Nanobody substitutions against an Imm1 family immunity protein

The target was an Imm1 family immunity protein from Pseudonocardiaceae.

Target sequence: MSISGSVPISGHEQGGQSLTLDTVADVDQLVALLSEPTTHTATLETSRAAIDAHVQDGRGYLLYSGDEVFGYSIGDETSPAVESEVGFPAGAGLPIEQFRKALVEFVATEGRLPTSVPWRDAADLPAQP

Starting nanobody, numbered sequentially along the chain: QVQLVESGGGSVQAGGSLRLSCAASGYTSSIKFMGWFRQAPGKEREGVAALRTSVGATYYADSVKGRFTVSLDNAKNTVYLQMNSLKPEDTALYYCAANDGSGFFDSGRLKWNYWGQGTQVTVSA

The two are predicted to dock like this:
Amino acid sequence: MSISGSVPISGHEQGGQSLTLDTVADVDQLVALLSEPTTHTATLETSRAAIDAHVQDGRGYLLYSGDEVFGYSIGDETSPAVESEVGFPAGAGLPIEQFRKALVEFVATEGRLPTSVPWRDAADLPAQP
Amino acid sequence: QVQLVESGGGSVQAGGSLRLSCAASGYTSSIKFMGWFRQAPGKEREGVAALRTSVGATYYADSVKGRFTVSLDNAKNTVYLQMNSLKPEDTALYYCAANDGSGFFDSGRLKWNYWGQGTQVTVSA
């Protein structure tokens, strides 16, 4: 099954670009789009999971939302926070190749949590004592 | 701008069930996450459950897993919290909250932009 994606783009007549992602080449196209300075946070969705993907200053940022897991990527500790429409905490920025591999895995598994990057809990739901 | 109104709170004996509702109005199409929080007297507010609205993915605090279920009725713009097997420690003021995708704190947590006024749940032994 292909995965639907949307990429917001400043100045675009339709507000952005829709993609259907099925192959590694589709992911490569997405990464190239996200690397342009006018792009914002993309969202890829399956029937049961979403991943939000953003590129800023040569780093890739991810937020995964699936059953039982809401997680931000853990990347370079010096990577700045991204305060876009989705937003990402400081330290979440990955090297672009690692970001790309995670997206390939998300597409190939039809929405499972990528295992090629480390994740931190995003939900702020404390464990019970 | 989004408005959230909770209802369905009340008093119940331990082992009982309640269903909370949170009706959303206004710019509801902007909402990406909805969640439930609770605060017992003298304690800090804590998250209970969250839902990614576009795909229905859910997340639960460990203390409520298997007992509480969060769900969304898109036609009514209403999120529910089904609470089963209630315990006295579930007694709290329960709040509905929403995230519209704007801003994240450096703590790595979702920013909850909108909050309801809360509905009281009291569970007696």

Every structure and binding outcome described here was predicted by computation, and none was measured.

Design 1 made the substitution F33Y in CDR1, and predicted affinity rose. The binder's Phe33 had rested against target Leu63 and Phe70. Tyr33 kept both contacts and added a hydrogen bond to target Ser65. The gain probably came from a hydroxyl reaching a polar neighbor while the ring stayed on the hydrophobic patch. This design became the template, the best so far and the basis for further substitutions.

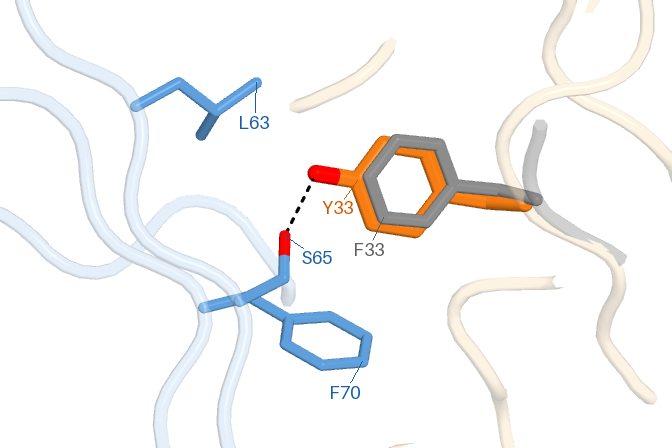
F33Y is shown with the old side chain in gray, the new one in orange, and target Leu63, Ser65 and Phe70 in blue. In every panel, a dashed line is a polar contact in that particular model; a bond that most other predictions lack is treated as absent in the text.

Design 2 combined Y33W with G108D in CDR3 and greatly underperformed the template in silico. The binder could not be placed reliably, leaving no new contacts to inspect. Tryptophan may have been too large for the spot beside target Leu63 and Phe70. Aspartate may have crowded the place where binder Gly108 had skimmed target Tyr72, Pro89 and Arg120 through Ala122. Neither substitution was kept.

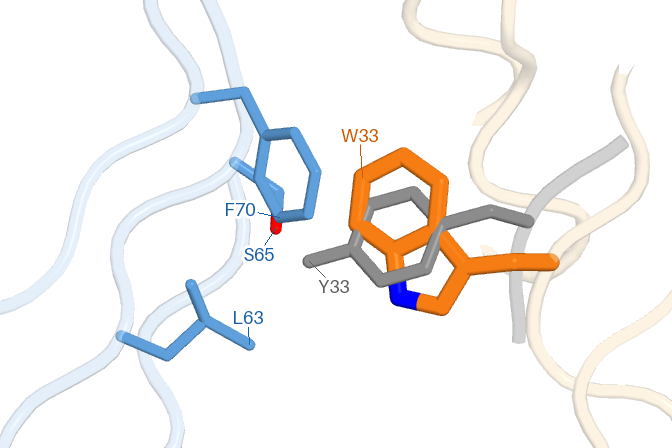
Y33W is shown beside target Leu63, Ser65 and Phe70.

Design 3 introduced Y59N in CDR2 with F104L and S107D in CDR3, and it outperformed the template in silico. Binder Asn59 still lay against target Glu68 and Phe70, but it lost the tyrosine's hydrogen bond to Asp121 and met Leu125 instead of Ala123. Binder Leu104 kept target Ala81 and Glu83 while releasing Gly87, Phe88 and Pro89. Binder Asp107 made a backbone hydrogen bond to target Arg120, which the serine had only grazed.

The binder's framework also joined in, with Glu46 against target Pro126, and Asp62 pairing backbones with that proline and touching target Ala127. A smaller residue at 59 may have let the target's C-terminal tail settle there, although this design could not separate the three substitutions. All three entered the template.

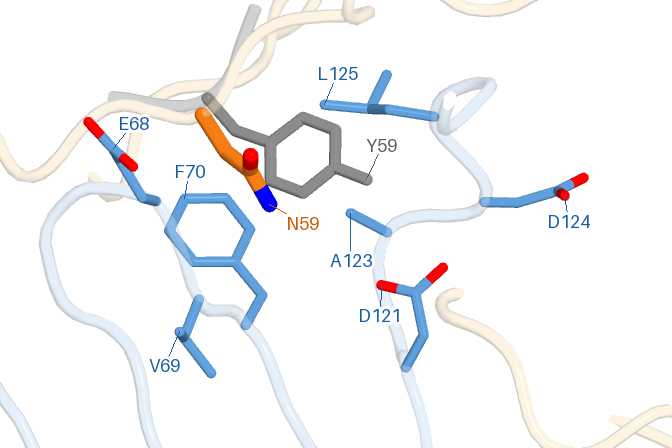
Y59N is shown with target residues including Glu68, Phe70, Asp121, Ala123 and Leu125.

Design 4 made the single reversion N59Y, and predicted affinity fell sharply. Binder Asn59 had fitted among target Glu68, Phe70 and Leu125, whereas tyrosine gave no dependable complex. Because earlier designs had accommodated tyrosine, the preference seemed to depend on context, perhaps because target Leu125 now occupied space the ring needed. The template kept Asn59.

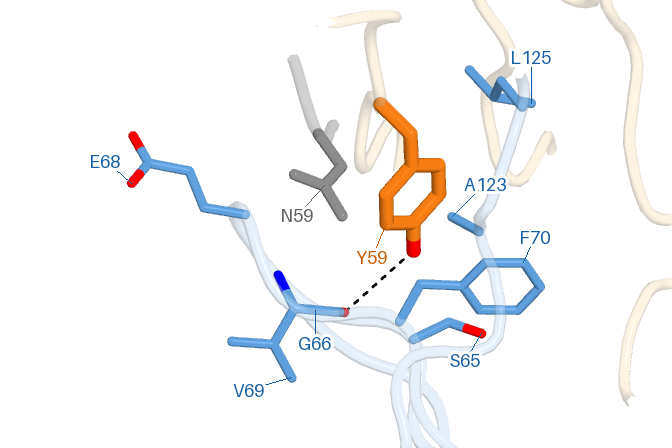
N59Y is shown near target residues including Glu68, Phe70 and Leu125.

Design 5 carried R52F, G101L and G108K, a combination expected to hurt binding severely. No trustworthy binding arrangement emerged. Binder Arg52 had formed a salt bridge with target Asp52 and a hydrogen bond to target Ser65, and a phenylalanine side chain can supply neither. The other substitutions added bulk at two CDR3 glycines close to the target, with Gly101 brushing target Ser84 through Gly87. Any of the three could have been responsible, and the template stood.

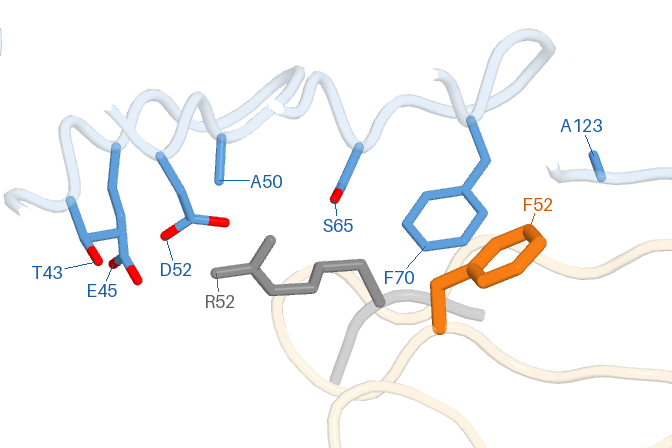
R52F is shown with target residues including Glu45, Asp52, Ser65 and Phe70.

Design 6 paired K32I with L104V, and predicted affinity rose. Binder Lys32 had hardly reached target Glu85 and Val86, while Ile32 settled against Val86. Binder Val104 lay on target Gly87, Phe88 and Pro89, where the leucine had faced Ala81 and Glu83. Both branched side chains thus found nonpolar partners, a plausible source of the joint gain. Both were carried forward.

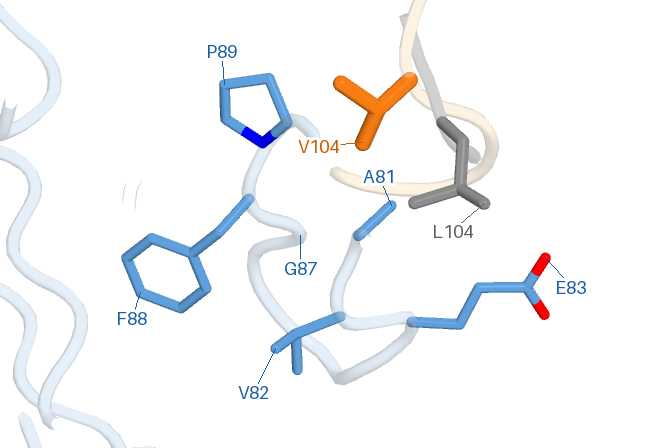
L104V is shown with target Ala81 through Glu83 and Gly87 through Pro89.

With Y33Q and F105G, design 7 underperformed by a wide margin in silico. Its position on the target was too uncertain to read. Glutamine removed the ring that had covered target Leu63 and Phe70. Binder Phe105 had only skimmed target Pro89, but a glycine there could have loosened CDR3. The template was unchanged.

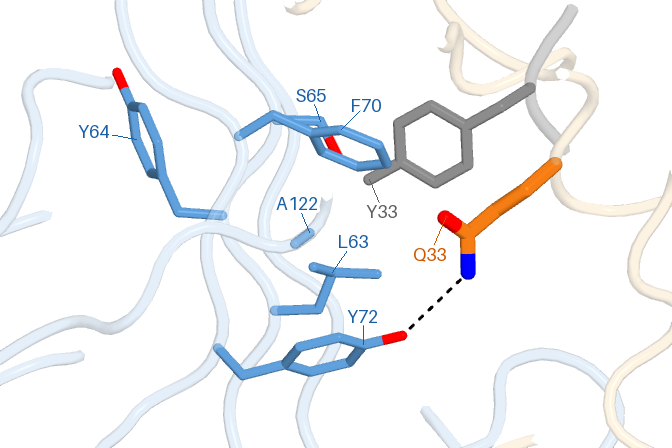
Y33Q is shown amid target residues including Leu63, Ser65, Phe70 and Tyr72.

Design 8 tested G108E alone, which was expected to hurt binding greatly. Where the glycine had made only glancing contact, binder Glu108 formed a salt bridge with target Arg120. However, binder Val104 lost target Phe88 and Pro89, and binder Phe105 moved onto target Tyr72, Gly87 and Phe88. The added side chain apparently rearranged CDR3 at a cost the salt bridge could not repay. Gly108 stayed in the template.

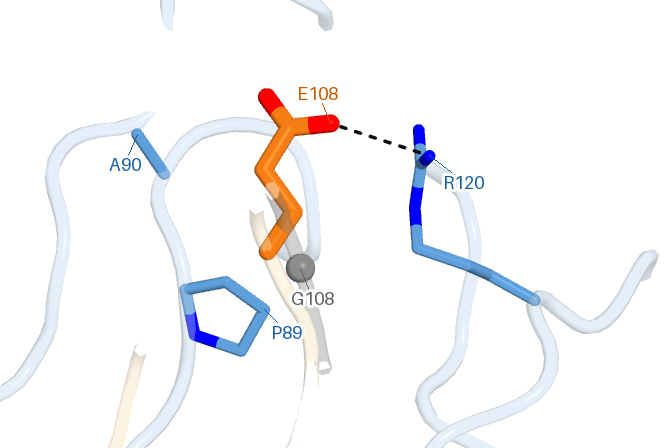
G108E is shown with target Pro89, Ala90 and Arg120.

Design 9 brought together Y33F, G56L and L110S, and predicted affinity fell steeply. Binder Phe33 held target Leu63 and Phe70 but lost Ser65, and binder Leu56 found no lasting partner. Binder Ser110 touched target Pro126, giving up the leucine's packing and backbone hydrogen bond with target Ala122. Binder Val104 also slipped off target Gly87 and Phe88. The losses were too widespread to assign to one substitution, and none was retained.

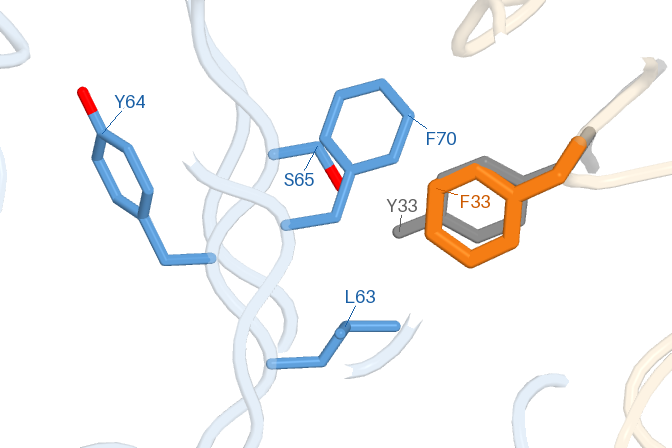
Y33F is shown beside target Leu63, Tyr64, Ser65 and Phe70.

Design 10 changed only A57Q in CDR2 and heavily underperformed the template in silico. Binder Ala57 had sat against target Gly66, and with glutamine the complex could not be modelled convincingly. A methyl group lying so close to the target backbone probably left little room for a longer side chain. The alanine remained.

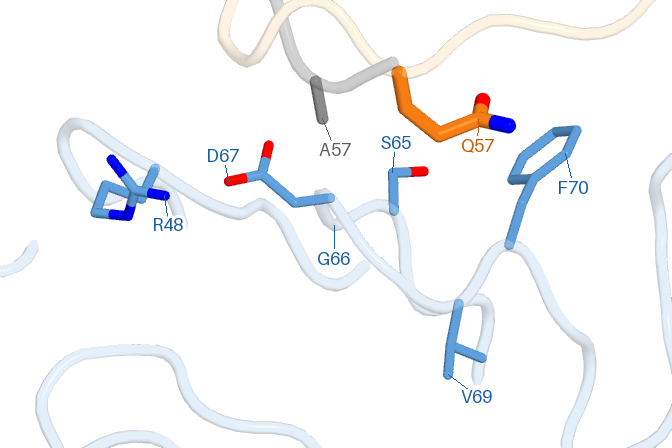
A57Q is shown with target residues including Ser65, Gly66 and Asp67.

Design 11 restored three starting residues through Y33F, N59Y and V104F. Predicted affinity fell far below the template's. Binder Phe33 lacked the hydrogen bond to target Ser65, and binder Tyr59 regained target Asp121 and Ala123 at the expense of Leu125. Binder Phe104 left target Gly87 through Pro89 for Ala81 and Glu83, while binder Thr58 lost a hydrogen bond to target Asp67. The result agreed with design 4 without isolating position 59, and the design was set aside.

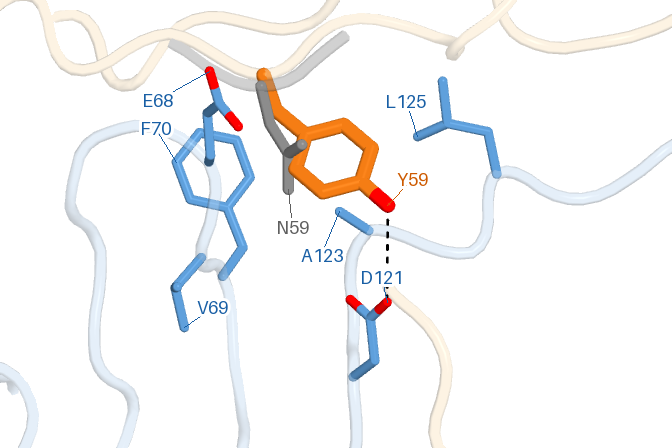
N59Y is shown among target residues including Phe70, Asp121, Ala123 and Leu125.

In design 12, Y33L and G56S together were expected to hurt binding substantially. Binder Leu33 reached target Phe70 but no longer Leu63 or Ser65. Binder Ser56 gained a backbone hydrogen bond with target Ser47, and binder Ala57 met target Phe70. Meanwhile binder Val104 lost target Gly87 through Pro89, with binder Phe105 taking over part of that surface. The new contacts seemingly could not offset the missing ring and displaced valine, and the template was kept.

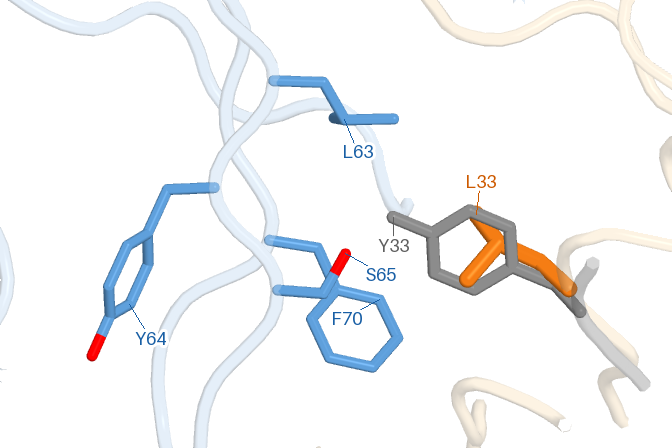
Y33L is shown with target Leu63, Tyr64, Ser65 and Phe70.

Design 13 combined Y33F with F105R and outperformed the template in silico. Binder Phe33 lay against target Leu63, Ser65 and Phe70 without the hydrogen bond, so the hydroxyl was dispensable here. Binder Arg105 brushed target Pro89, as the phenylalanine had, and also Asp124. Nearby, binder Arg109 gained a salt bridge with target Asp121, although binder Asp107 came close to the similarly charged target Asp124. Extra positive charge may have suited this acidic stretch, but neither substitution was tested alone on this template. Both were adopted.

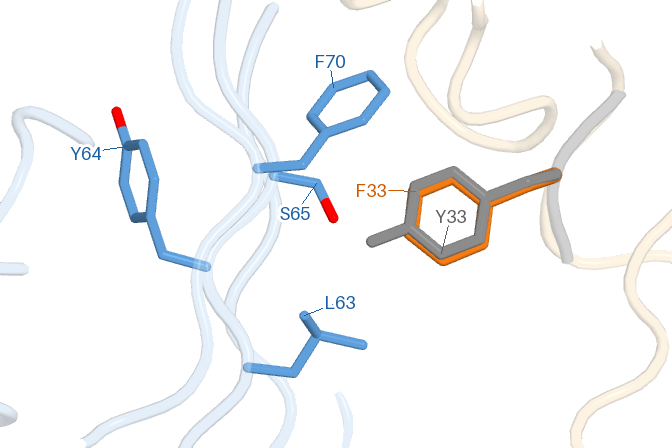
Y33F is shown against target Leu63, Tyr64, Ser65 and Phe70.

Design 14 introduced I32P and L51Y, and predicted affinity fell. Binder Pro32 lost the isoleucine's contact with target Val86, while binder Tyr51, like the leucine, scarcely met target Phe70. Binder Asn59 left target Leu125 for Val69 and hydrogen bonds to the backbone of target Gly66 and Phe70. Binder Phe33 lost target Ser65, and the salt bridge from binder Lys65 to target Glu68 disappeared. These losses presumably outweighed the gains, and the pair was dropped.

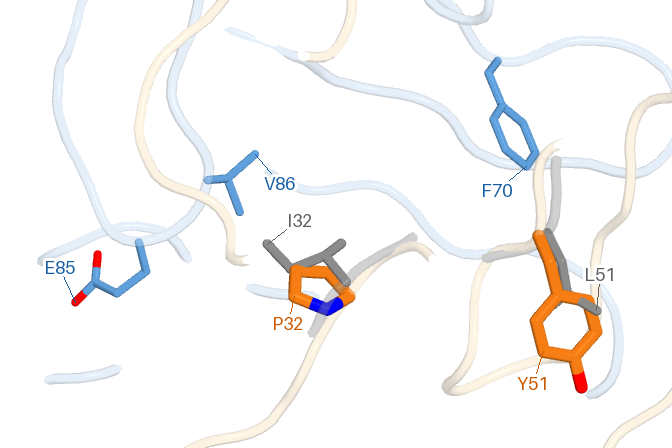
I32P and L51Y are shown with target Phe70, Glu85 and Val86.

Design 15 made the lone substitution R105A and markedly underperformed in silico. Binder Ala105 had no persistent target contact, and binder Glu46, Ala61 and Asp62 lost their interactions with target Pro126. The arginine's faint contacts did not explain so large an effect, though its charge may have helped position the acidic tail. The template retained Arg105.

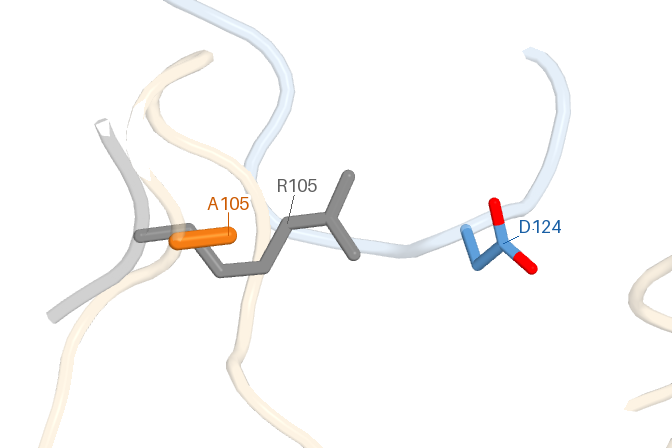
R105A is shown beside target Asp124.

Design 13 was the best overall. It differed from the start by K32I, Y59N, F104V, F105R and S107D, far outperformed it in silico, and had a confidently predicted interface.

Final sequence: QVQLVESGGGSVQAGGSLRLSCAASGYTSSIIFMGWFRQAPGKEREGVAALRTSVGATNYADSVKGRFTVSLDNAKNTVYLQMNSLKPEDTALYYCAANDGSGVRDDGRLKWNYWGQGTQVTVSA

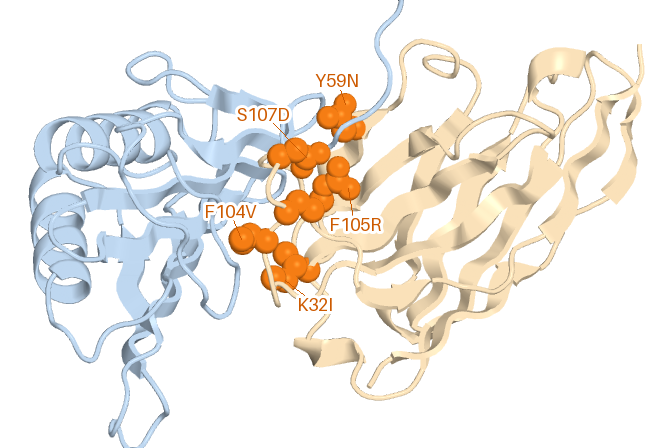
The whole final complex is shown with the target in pale blue, the binder in pale orange, and side chains that differ from the start as orange spheres.

Against this target, the predictions favor a binder with phenylalanine or tyrosine at 33, covering target Leu63 and Phe70. They favor branched hydrophobic residues at 32 and 104, with isoleucine on target Val86 and valine on target Gly87 and Phe88. In CDR2, the favored design keeps Arg52 paired with target Asp52 and a small Ala57 against target Gly66. Binder Ser54 and Val55 on target Glu45, and binder Thr58 and Lys65 on target Glu68, also carry the modelled interface but were never varied.

Along the target's acidic tail, the predictions favor a compact Asn59 and positive Arg105 and Arg109 in the binder, with Leu110 on target Ala122 and the framework on target Pro126. They argue most clearly against glutamine at 57, glutamate at 108, alanine at 105, and tyrosine at 59 once the tail is engaged. Tryptophan, glutamine or leucine at 33, proline at 32, and replacement of Arg52 or Leu110 also look unfavorable, though each was seen only alongside other substitutions.